Variants of a minibinder against a DUF3107 domain-containing protein

The surface covered by the binder lay across a helix, several strands and the neighbouring loops of the target, a DUF3107 domain-containing protein from Micrococcaceae, possibly represented here by a single domain. It combined nonpolar patches with charged and polar side chains. No binding was measured, and every structure and outcome below was computed.

Target sequence: MIKRHSDLVLEITAHDPHTIESDLNTAVDIARQHAILEGRHGILVTQHGYTSYTVAVSRDVPFGQTHERRELGPSAG

Starting binder, 83 residues: NSHKIMSQLIELADKISQAIRAVMMKEGLQEEIAALEGEGESKEVEREKKEAKIFLKDAEELRKEKAAEYAEAKRLYEALLAQ

In silico complex, binder last:
């Protein structure tokens, strides 16, 4: 069996909120096209920092949905 | 008809996601600024704090824009259901 990194993952980093939003919308459109071809999973937008996001086709999201999630910073000291 | 209703529901779901994302962006910035205010003084910390505050102003504007887009999408969906 070959382990796959089969989920599409797009990374977004920008220094302007409107640029981030525009790039995120583009990335969601790309991910949605891939998710539709698979027909199995939805799209997860994850915030990693105020300028750092990922958009992925994720098995944690039902097909046809886009979920927004925030990952906590390193505060678990 | 059902096709129009489904299409508008999908649009509404996208606007909800975009509005949530804009709130998360603003909240993440507020937390980063608070963390930076707790740091010691350095030129790097002061620069990052200043940049984050400028970003926060723009992020609040974006949040307002996405909230308005969500409200409009919801209004259209509800109007369609009322037909």
């Amino acid at each position: 069996m070959i382990k796959r990194h089969s989920d599409l993952v797009l990374e977004i980093t920008a220094h302007d909120p409107h640029t981030i939003e525009s790039d995120l919308n583009t990335a969601v459109d790309i991910a949605r096209q891939h998710a539709i071809l698979e027909g199995r999973h939805g799209i997860l937008v994850t915030q990693h920092g105020y300028t750092s996001y990922t958009v992925a086709v994720s098995r944690d999201v039902p097909f046809g949905q886009t979920h927004e999630r925030r990952e906590l910073g390193p505060s678990a000291g | 008809n059902s096709h129009k209703i489904m299409s508008q529901l999908i649009e509404l779901a996208d606007k909800i996601s975009q509005a949530i994302r804009a709130v998360m962006m603003k909240e993440g910035l507020q937390e980063e600024i608070a963390a930076l205010e707790g740091e010691g003084e350095s030129k790097e910390v002061e620069r990052e704090k200043k940049e984050a505050k400028i970003f926060l102003k723009d992020a609040e504007e974006l949040r307002k824009e996405k909230a308005a887009e969500y409200a409009e999408a919801k209004r259209l969906y509800e109007a369609l259901l009322a037909q």

In the starting model, the binder's first helix ran past target R32 and E68 towards Q47, R70 and the loop residue Y50. Its second helix laid F55, D58, A59 and L62 around target P17, near the beginning of the target helix. Each variant was made from the running best and compared with it, beginning with this design.

The first variant changed Q to H at position 18, and was predicted to weaken affinity for the target greatly. Binder Q18, in the first helix, had only grazed target E21, N25 and E68, yet with histidine there the binder could not be placed reliably. Such light contacts did not explain so large a loss. Glutamine was kept.

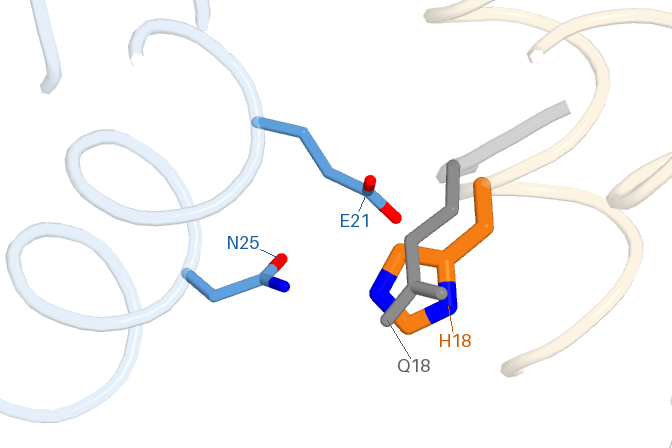
Q to H at binder position 18, with the old side chain in gray, the new one in orange, and target E21 and N25 in blue. Dashes in these pictures mark polar contacts in a single prediction; the text follows the consensus of the predictions, so the two can differ.

Taken alone, D to I at position 58 was predicted to make the binder hold the target less tightly than the running best. The aspartate, in the second helix, had rested on target P17, close to the like charge of target D16. Isoleucine removed that repulsion and touched target P17 and H18, but the binder shifted: its M24 lost packing against target Q47, its M25 against P17 and its F55 against H15. Those losses may have outweighed any local gain, and the change was dropped.

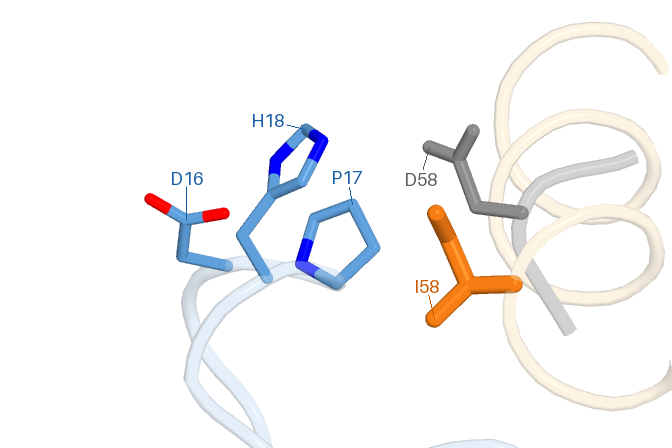
D to I at binder position 58, beside target D16, P17 and H18.

What L to V at position 62 produced was much weaker predicted binding. The leucine had reached from the second helix to target P17, H18 and E21, whereas the valine variant had no dependable bound arrangement. A shorter side chain, branched near the backbone and less suited to a helix, probably could not cover the same patch. Leucine stayed.

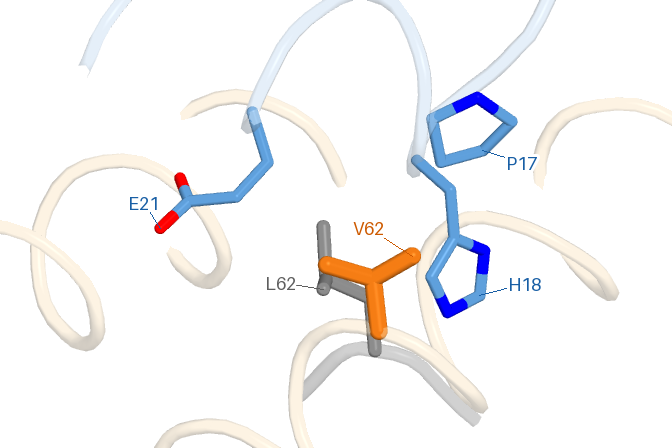
L to V at binder position 62, overlaid on the earlier pose with target P17, H18 and E21.

The variant with S to G at position 17 was predicted to associate with the target far more readily than the running best. Serine, in the first helix, had lain against target T66 and E68 and hydrogen bonded to E68, which glycine merely brushed. Binder M24 lost its contact with target R69, and binder D58 no longer sat close to the negative charge of target D16. Removing the side chain may have let the helix settle better against the strands, although the contacts alone did not account for the size of the gain. G17 was carried forward.

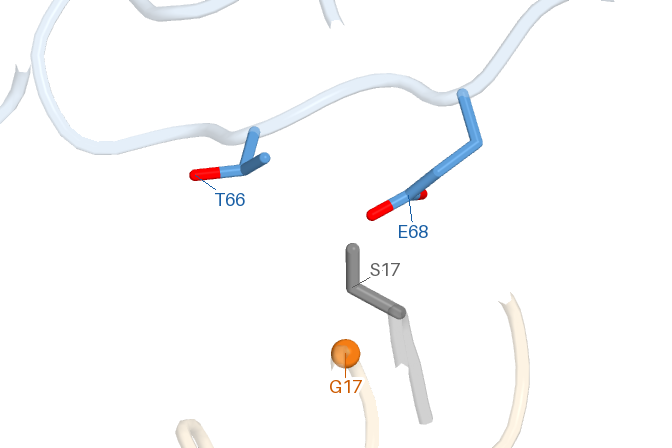
S to G at binder position 17, facing target T66 and E68.

With L to H at position 29, computed affinity fell sharply. This first-helix leucine had leaned on target Y50, and the histidine variant gave no trustworthy complex. A rigid, more polar ring was perhaps a poor fit for the space beside the tyrosine. The change was not kept.

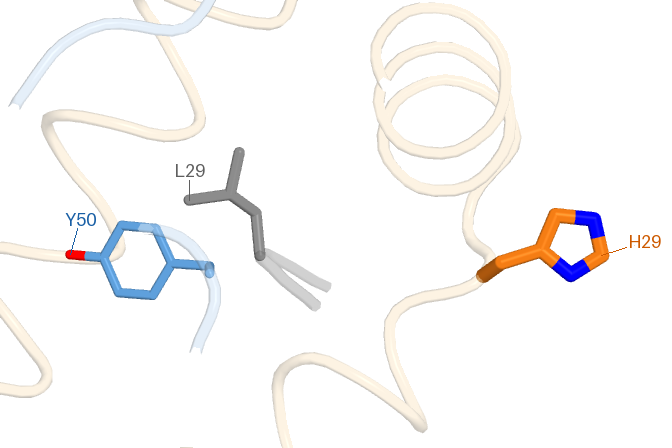
L to H at binder position 29, overlaid on the earlier pose with target Y50.

Changing L to V at position 29 was expected to make binding tighter. Valine preserved the contact with target Y50, and binder M25 gained one with target E21. Together with the histidine result, this suggested that a compact nonpolar side chain suited the site, possibly by letting the helix sit closer. V29 joined G17 in the running best.

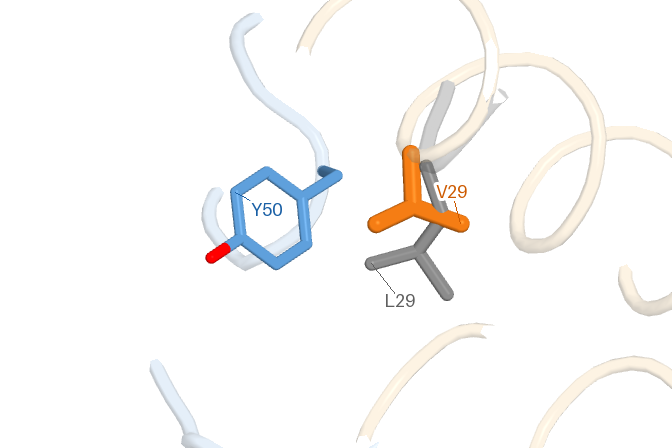
L to V at binder position 29, next to target Y50.

The next variant combined M to L at position 24, M to Q at position 25, D to Q at position 58 and L to I at position 62, and it greatly weakened predicted affinity. Binder M24 had made a backbone hydrogen bond to target Q47 and lain against Q47, E68 and R70. Binder M25 had covered target P17, I20 and E21, while binder D58 and L62 also met that proline. No reliable placement emerged afterwards. Disturbed nonpolar packing on both binder helices was a plausible cause, but no single change could be blamed, and none was kept.

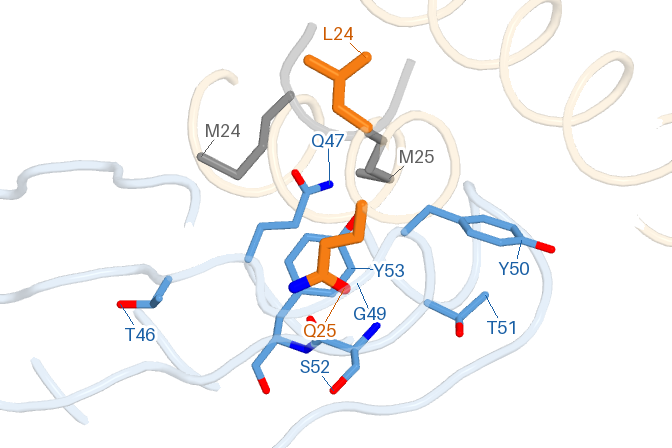
M to L at binder position 24 and M to Q at position 25, overlaid on the earlier pose near target Q47, Y50 and Y53.

Taken together, G to A at position 28, V to A at position 29, A to K at position 52 and D to E at position 58 gave a variant predicted to bind far less tightly than the running best. Binder G28 had skimmed target Q47, Y50, R70 and L72. Binder V29 and, more faintly, A52 had touched target Y50, and binder D58 had touched P17. The new complex was too uncertain to read. Reshaping the space around the tyrosine may have spoiled its fit, but the effects could not be separated. The set was discarded.

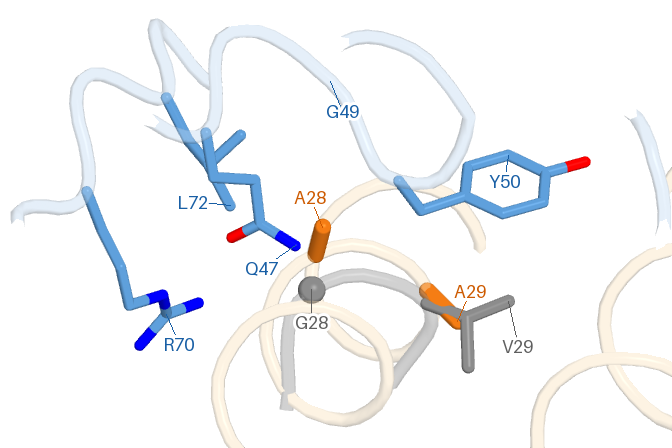
G to A at binder position 28 and V to A at position 29, overlaid on the earlier pose with target Q47, G49, Y50, R70 and L72.

What A to M at position 35 produced was essentially unaltered binding in the prediction. Neither side chain at this first-helix position made a lasting contact with the target, so the extra nonpolar surface apparently had nothing to rest on. Alanine was retained.

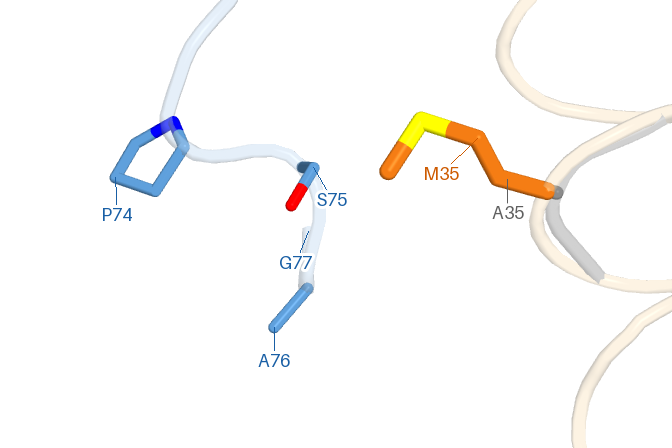
A to M at binder position 35, shown with target P74, S75, A76 and G77.

The variant with F to V at position 55 was modelled as associating far less readily than the running best. From the second helix, the phenylalanine had spread across target H15, D16, P17, I20, Y50 and T51, linking the start of the target helix to the tyrosine's loop. Valine was probably too small to span that gap, and the binder found no convincing position. F55 was kept.

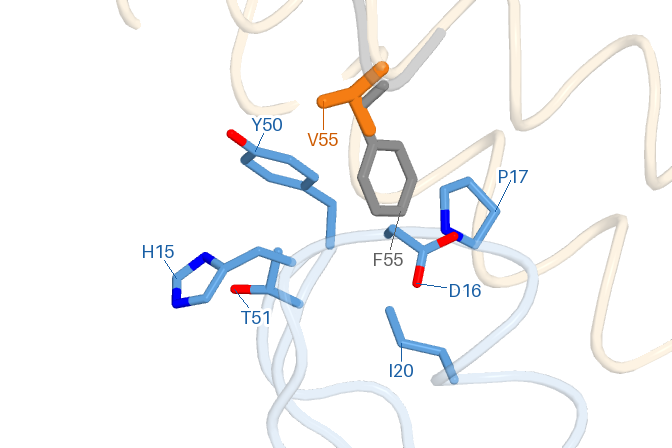
F to V at binder position 55, overlaid on the earlier pose with target H15, D16, P17, I20, Y50 and T51.

With R to M at position 21, predicted affinity stayed about where it was. The first-helix arginine had lain along target L24, V45 and E68 and formed a salt bridge with E68. Methionine gave up the salt bridge, kept the packing and also reached target Y53. Added nonpolar contact may have offset the lost charge pair, suggesting that much of arginine's value lay in its long hydrocarbon stem. R21 remained.

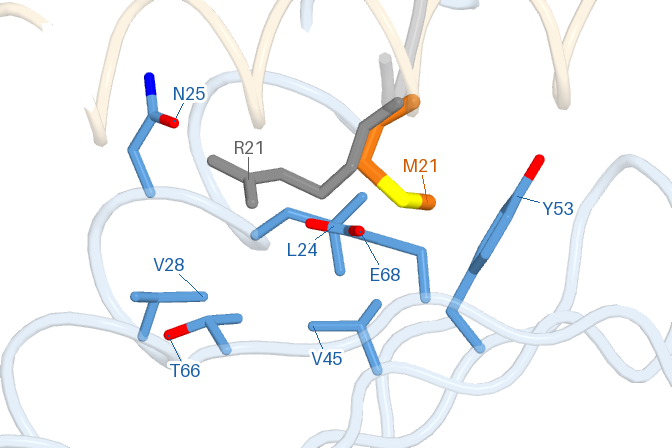
R to M at binder position 21, among target L24, V45, Y53 and E68.

Adding L to M at position 9, E to D at position 32, E to K at position 39 and Y to F at position 70 was expected to make binding tighter. Binder positions 9, 39 and 70, in the first helix, a loop and the second helix, had no persistent target contact before or after. In the first helix, E32 had simply rested on target Y50, while the shorter aspartate also hydrogen bonded to the Y50 backbone and formed a salt bridge with target R70. That arginine gained a backbone hydrogen bond with binder G28 and packing with E31, but lost its salt bridge with binder E27. Binder A52 settled on target Y50, and binder M24 left target E68 and R70. The contacts pointed to D32, although no variant isolated that change. All four were carried forward.

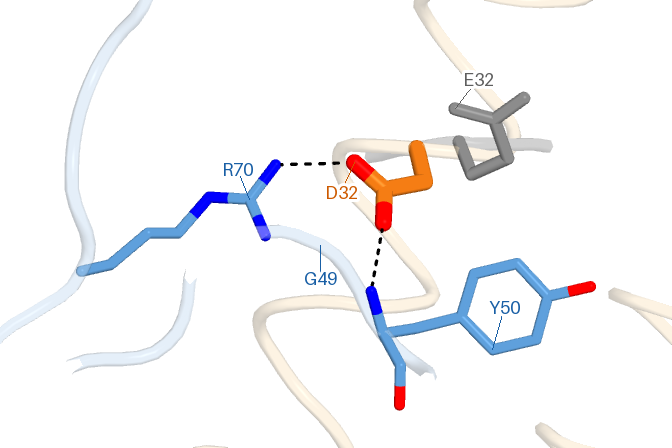
E to D at binder position 32, beside target G49, Y50 and R70.

Changing F to L at position 55 greatly weakened computed affinity. The ring had covered target H15, D16, P17, I20 and Y50, of which leucine reached only Y50. The first helix also traded contacts: binder M24 and M25 left target Y53 and binder G28 lost its hydrogen bond, while M24 returned to target E68 and R70 and binder E27 paired with R70 again. As with valine, nonpolar character seemed insufficient without the breadth of the ring. Phenylalanine stayed.

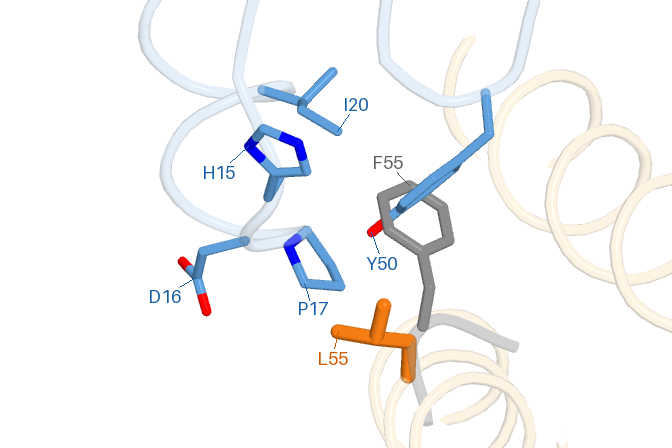
F to L at binder position 55, with target H15, D16, P17, I20 and Y50.

Taken together, M to Y at position 24, D to R at position 32, F to H at position 55 and E to G at position 65 gave a variant predicted to bind far less tightly than the running best. Binder M24 had lain on target Q47 and Y53, D32 had paired with target R70, F55 had spanned target P17 and Y50, and E65 had only grazed target H18. No credible complex remained. A positive charge facing target R70 and a smaller, polar ring at position 55 were plausible liabilities, though neither was tested alone. The set was dropped.

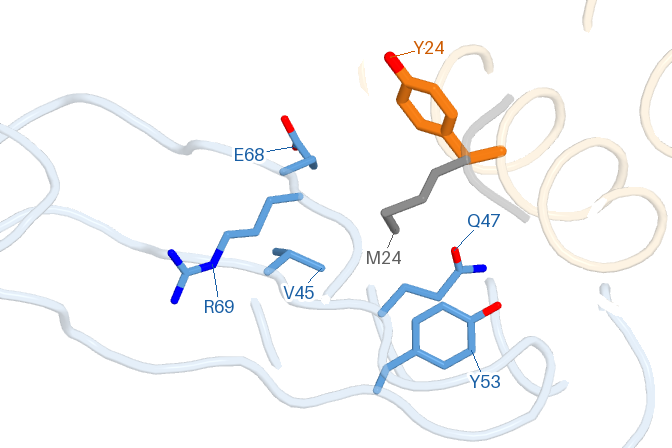
M to Y at binder position 24, overlaid on the earlier pose with target V45, Q47, Y53, E68 and R69.

What G to Q at position 28, V to I at position 29, D to W at position 32 and F to K at position 55 produced was much weaker predicted binding. Binder G28 and D32 had held target R70, while V29, D32 and F55 had surrounded target Y50. The variant could not be positioned with any certainty. Crowding near the tyrosine or losing the phenylalanine ring could each have been responsible, and none of the changes was kept.

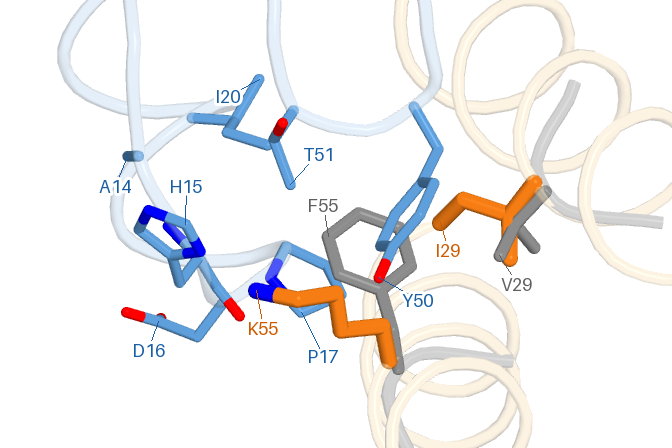
F to K at binder position 55 and V to I at position 29, overlaid on the earlier pose near target D16, P17, I20 and Y50.

The variant with M to F at position 25 was predicted to associate less readily than the running best. Methionine had touched target P17, I20, E21 and Y53, and phenylalanine exchanged P17 for L24. Binder R21 gained a hydrogen bond to target N25 and binder M24 met target R70, but binder G28 and D32 lost their hydrogen bonds and E31 its packing on R70. The stiff ring may have nudged the first helix away from that polar network. M25 was retained.

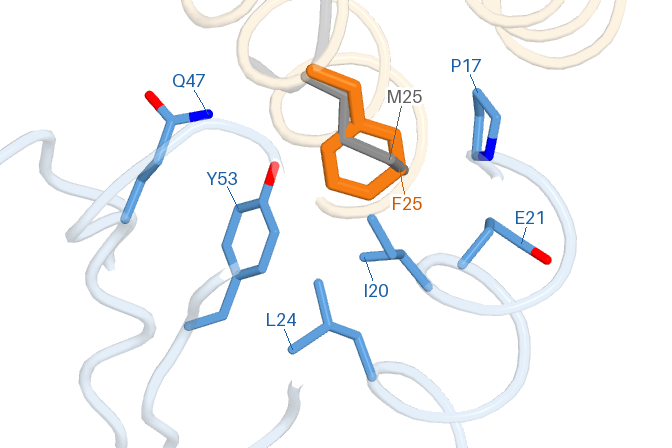
M to F at binder position 25, among target P17, I20, E21, L24 and Y53.

With D to M at position 32, computed affinity stayed roughly level. Methionine still lay on target Y50 but lacked the aspartate's hydrogen bond and salt bridge. Binder E27 paired with target R70 instead, and binder M24 regained target E68 and R70, while M24 and M25 left target Y53 and binder G28 lost its hydrogen bond. These exchanges may have balanced, so the aspartate's polar contacts appeared replaceable. D32 remained.

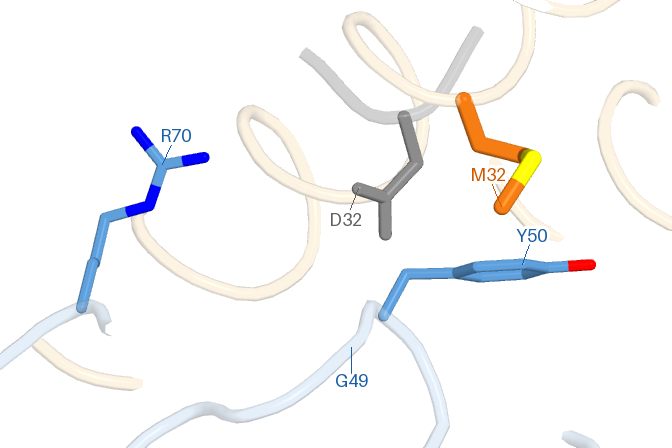
D to M at binder position 32, beside target G49, Y50 and R70.

Changing E to T at position 31 was expected to make little difference to binding. The first-helix glutamate had both lain against target R70 and formed a salt bridge with it, and threonine kept only the packing. With binder D32 also available to the arginine, that charge pair was perhaps redundant. E31 was kept.

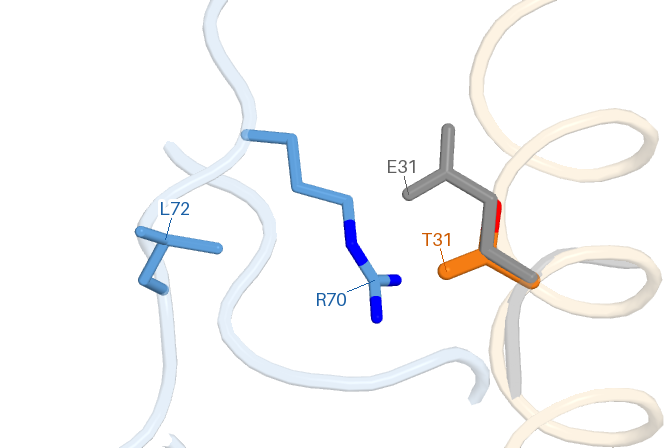
E to T at binder position 31, near target R70 and L72.

The best design overall carried L to M at position 9, S to G at position 17, L to V at position 29, E to D at position 32, E to K at position 39 and Y to F at position 70. It was predicted to bind far better than the start, with a confidently modelled interface.

Final binder: NSHKIMSQMIELADKIGQAIRAVMMKEGVQEDIAALEGKGESKEVEREKKEAKIFLKDAEELRKEKAAEFAEAKRLYEALLAQ

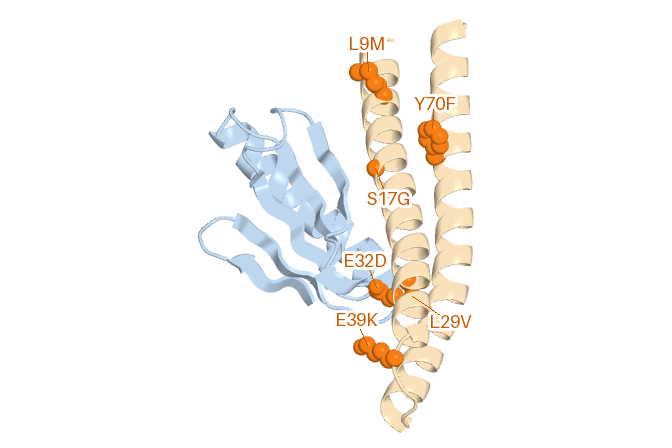
The whole final complex, with the target in pale blue, the binder in pale orange and the side chains that differ from the start as orange spheres.

The predictions favored a binder that covered target P17, I20, Y50 and Y53 with well-fitted nonpolar side chains. That meant a broad aromatic ring at binder position 55, leucine over valine at 62, flexible methionine at 25 and compact valine at 29, along with glycine over serine at 17, opposite target E68. Binder M24 and G28 also lay in the interface but were changed only in groups, so their needs remained uncertain. Individual salt bridges seemed to matter less, since positions 21, 31 and 32 each accepted an uncharged residue that preserved packing. The changes to avoid, by these predictions, were smaller side chains at 55 or 62, histidine at 18 or 29, phenylalanine at 25 and isoleucine at 58.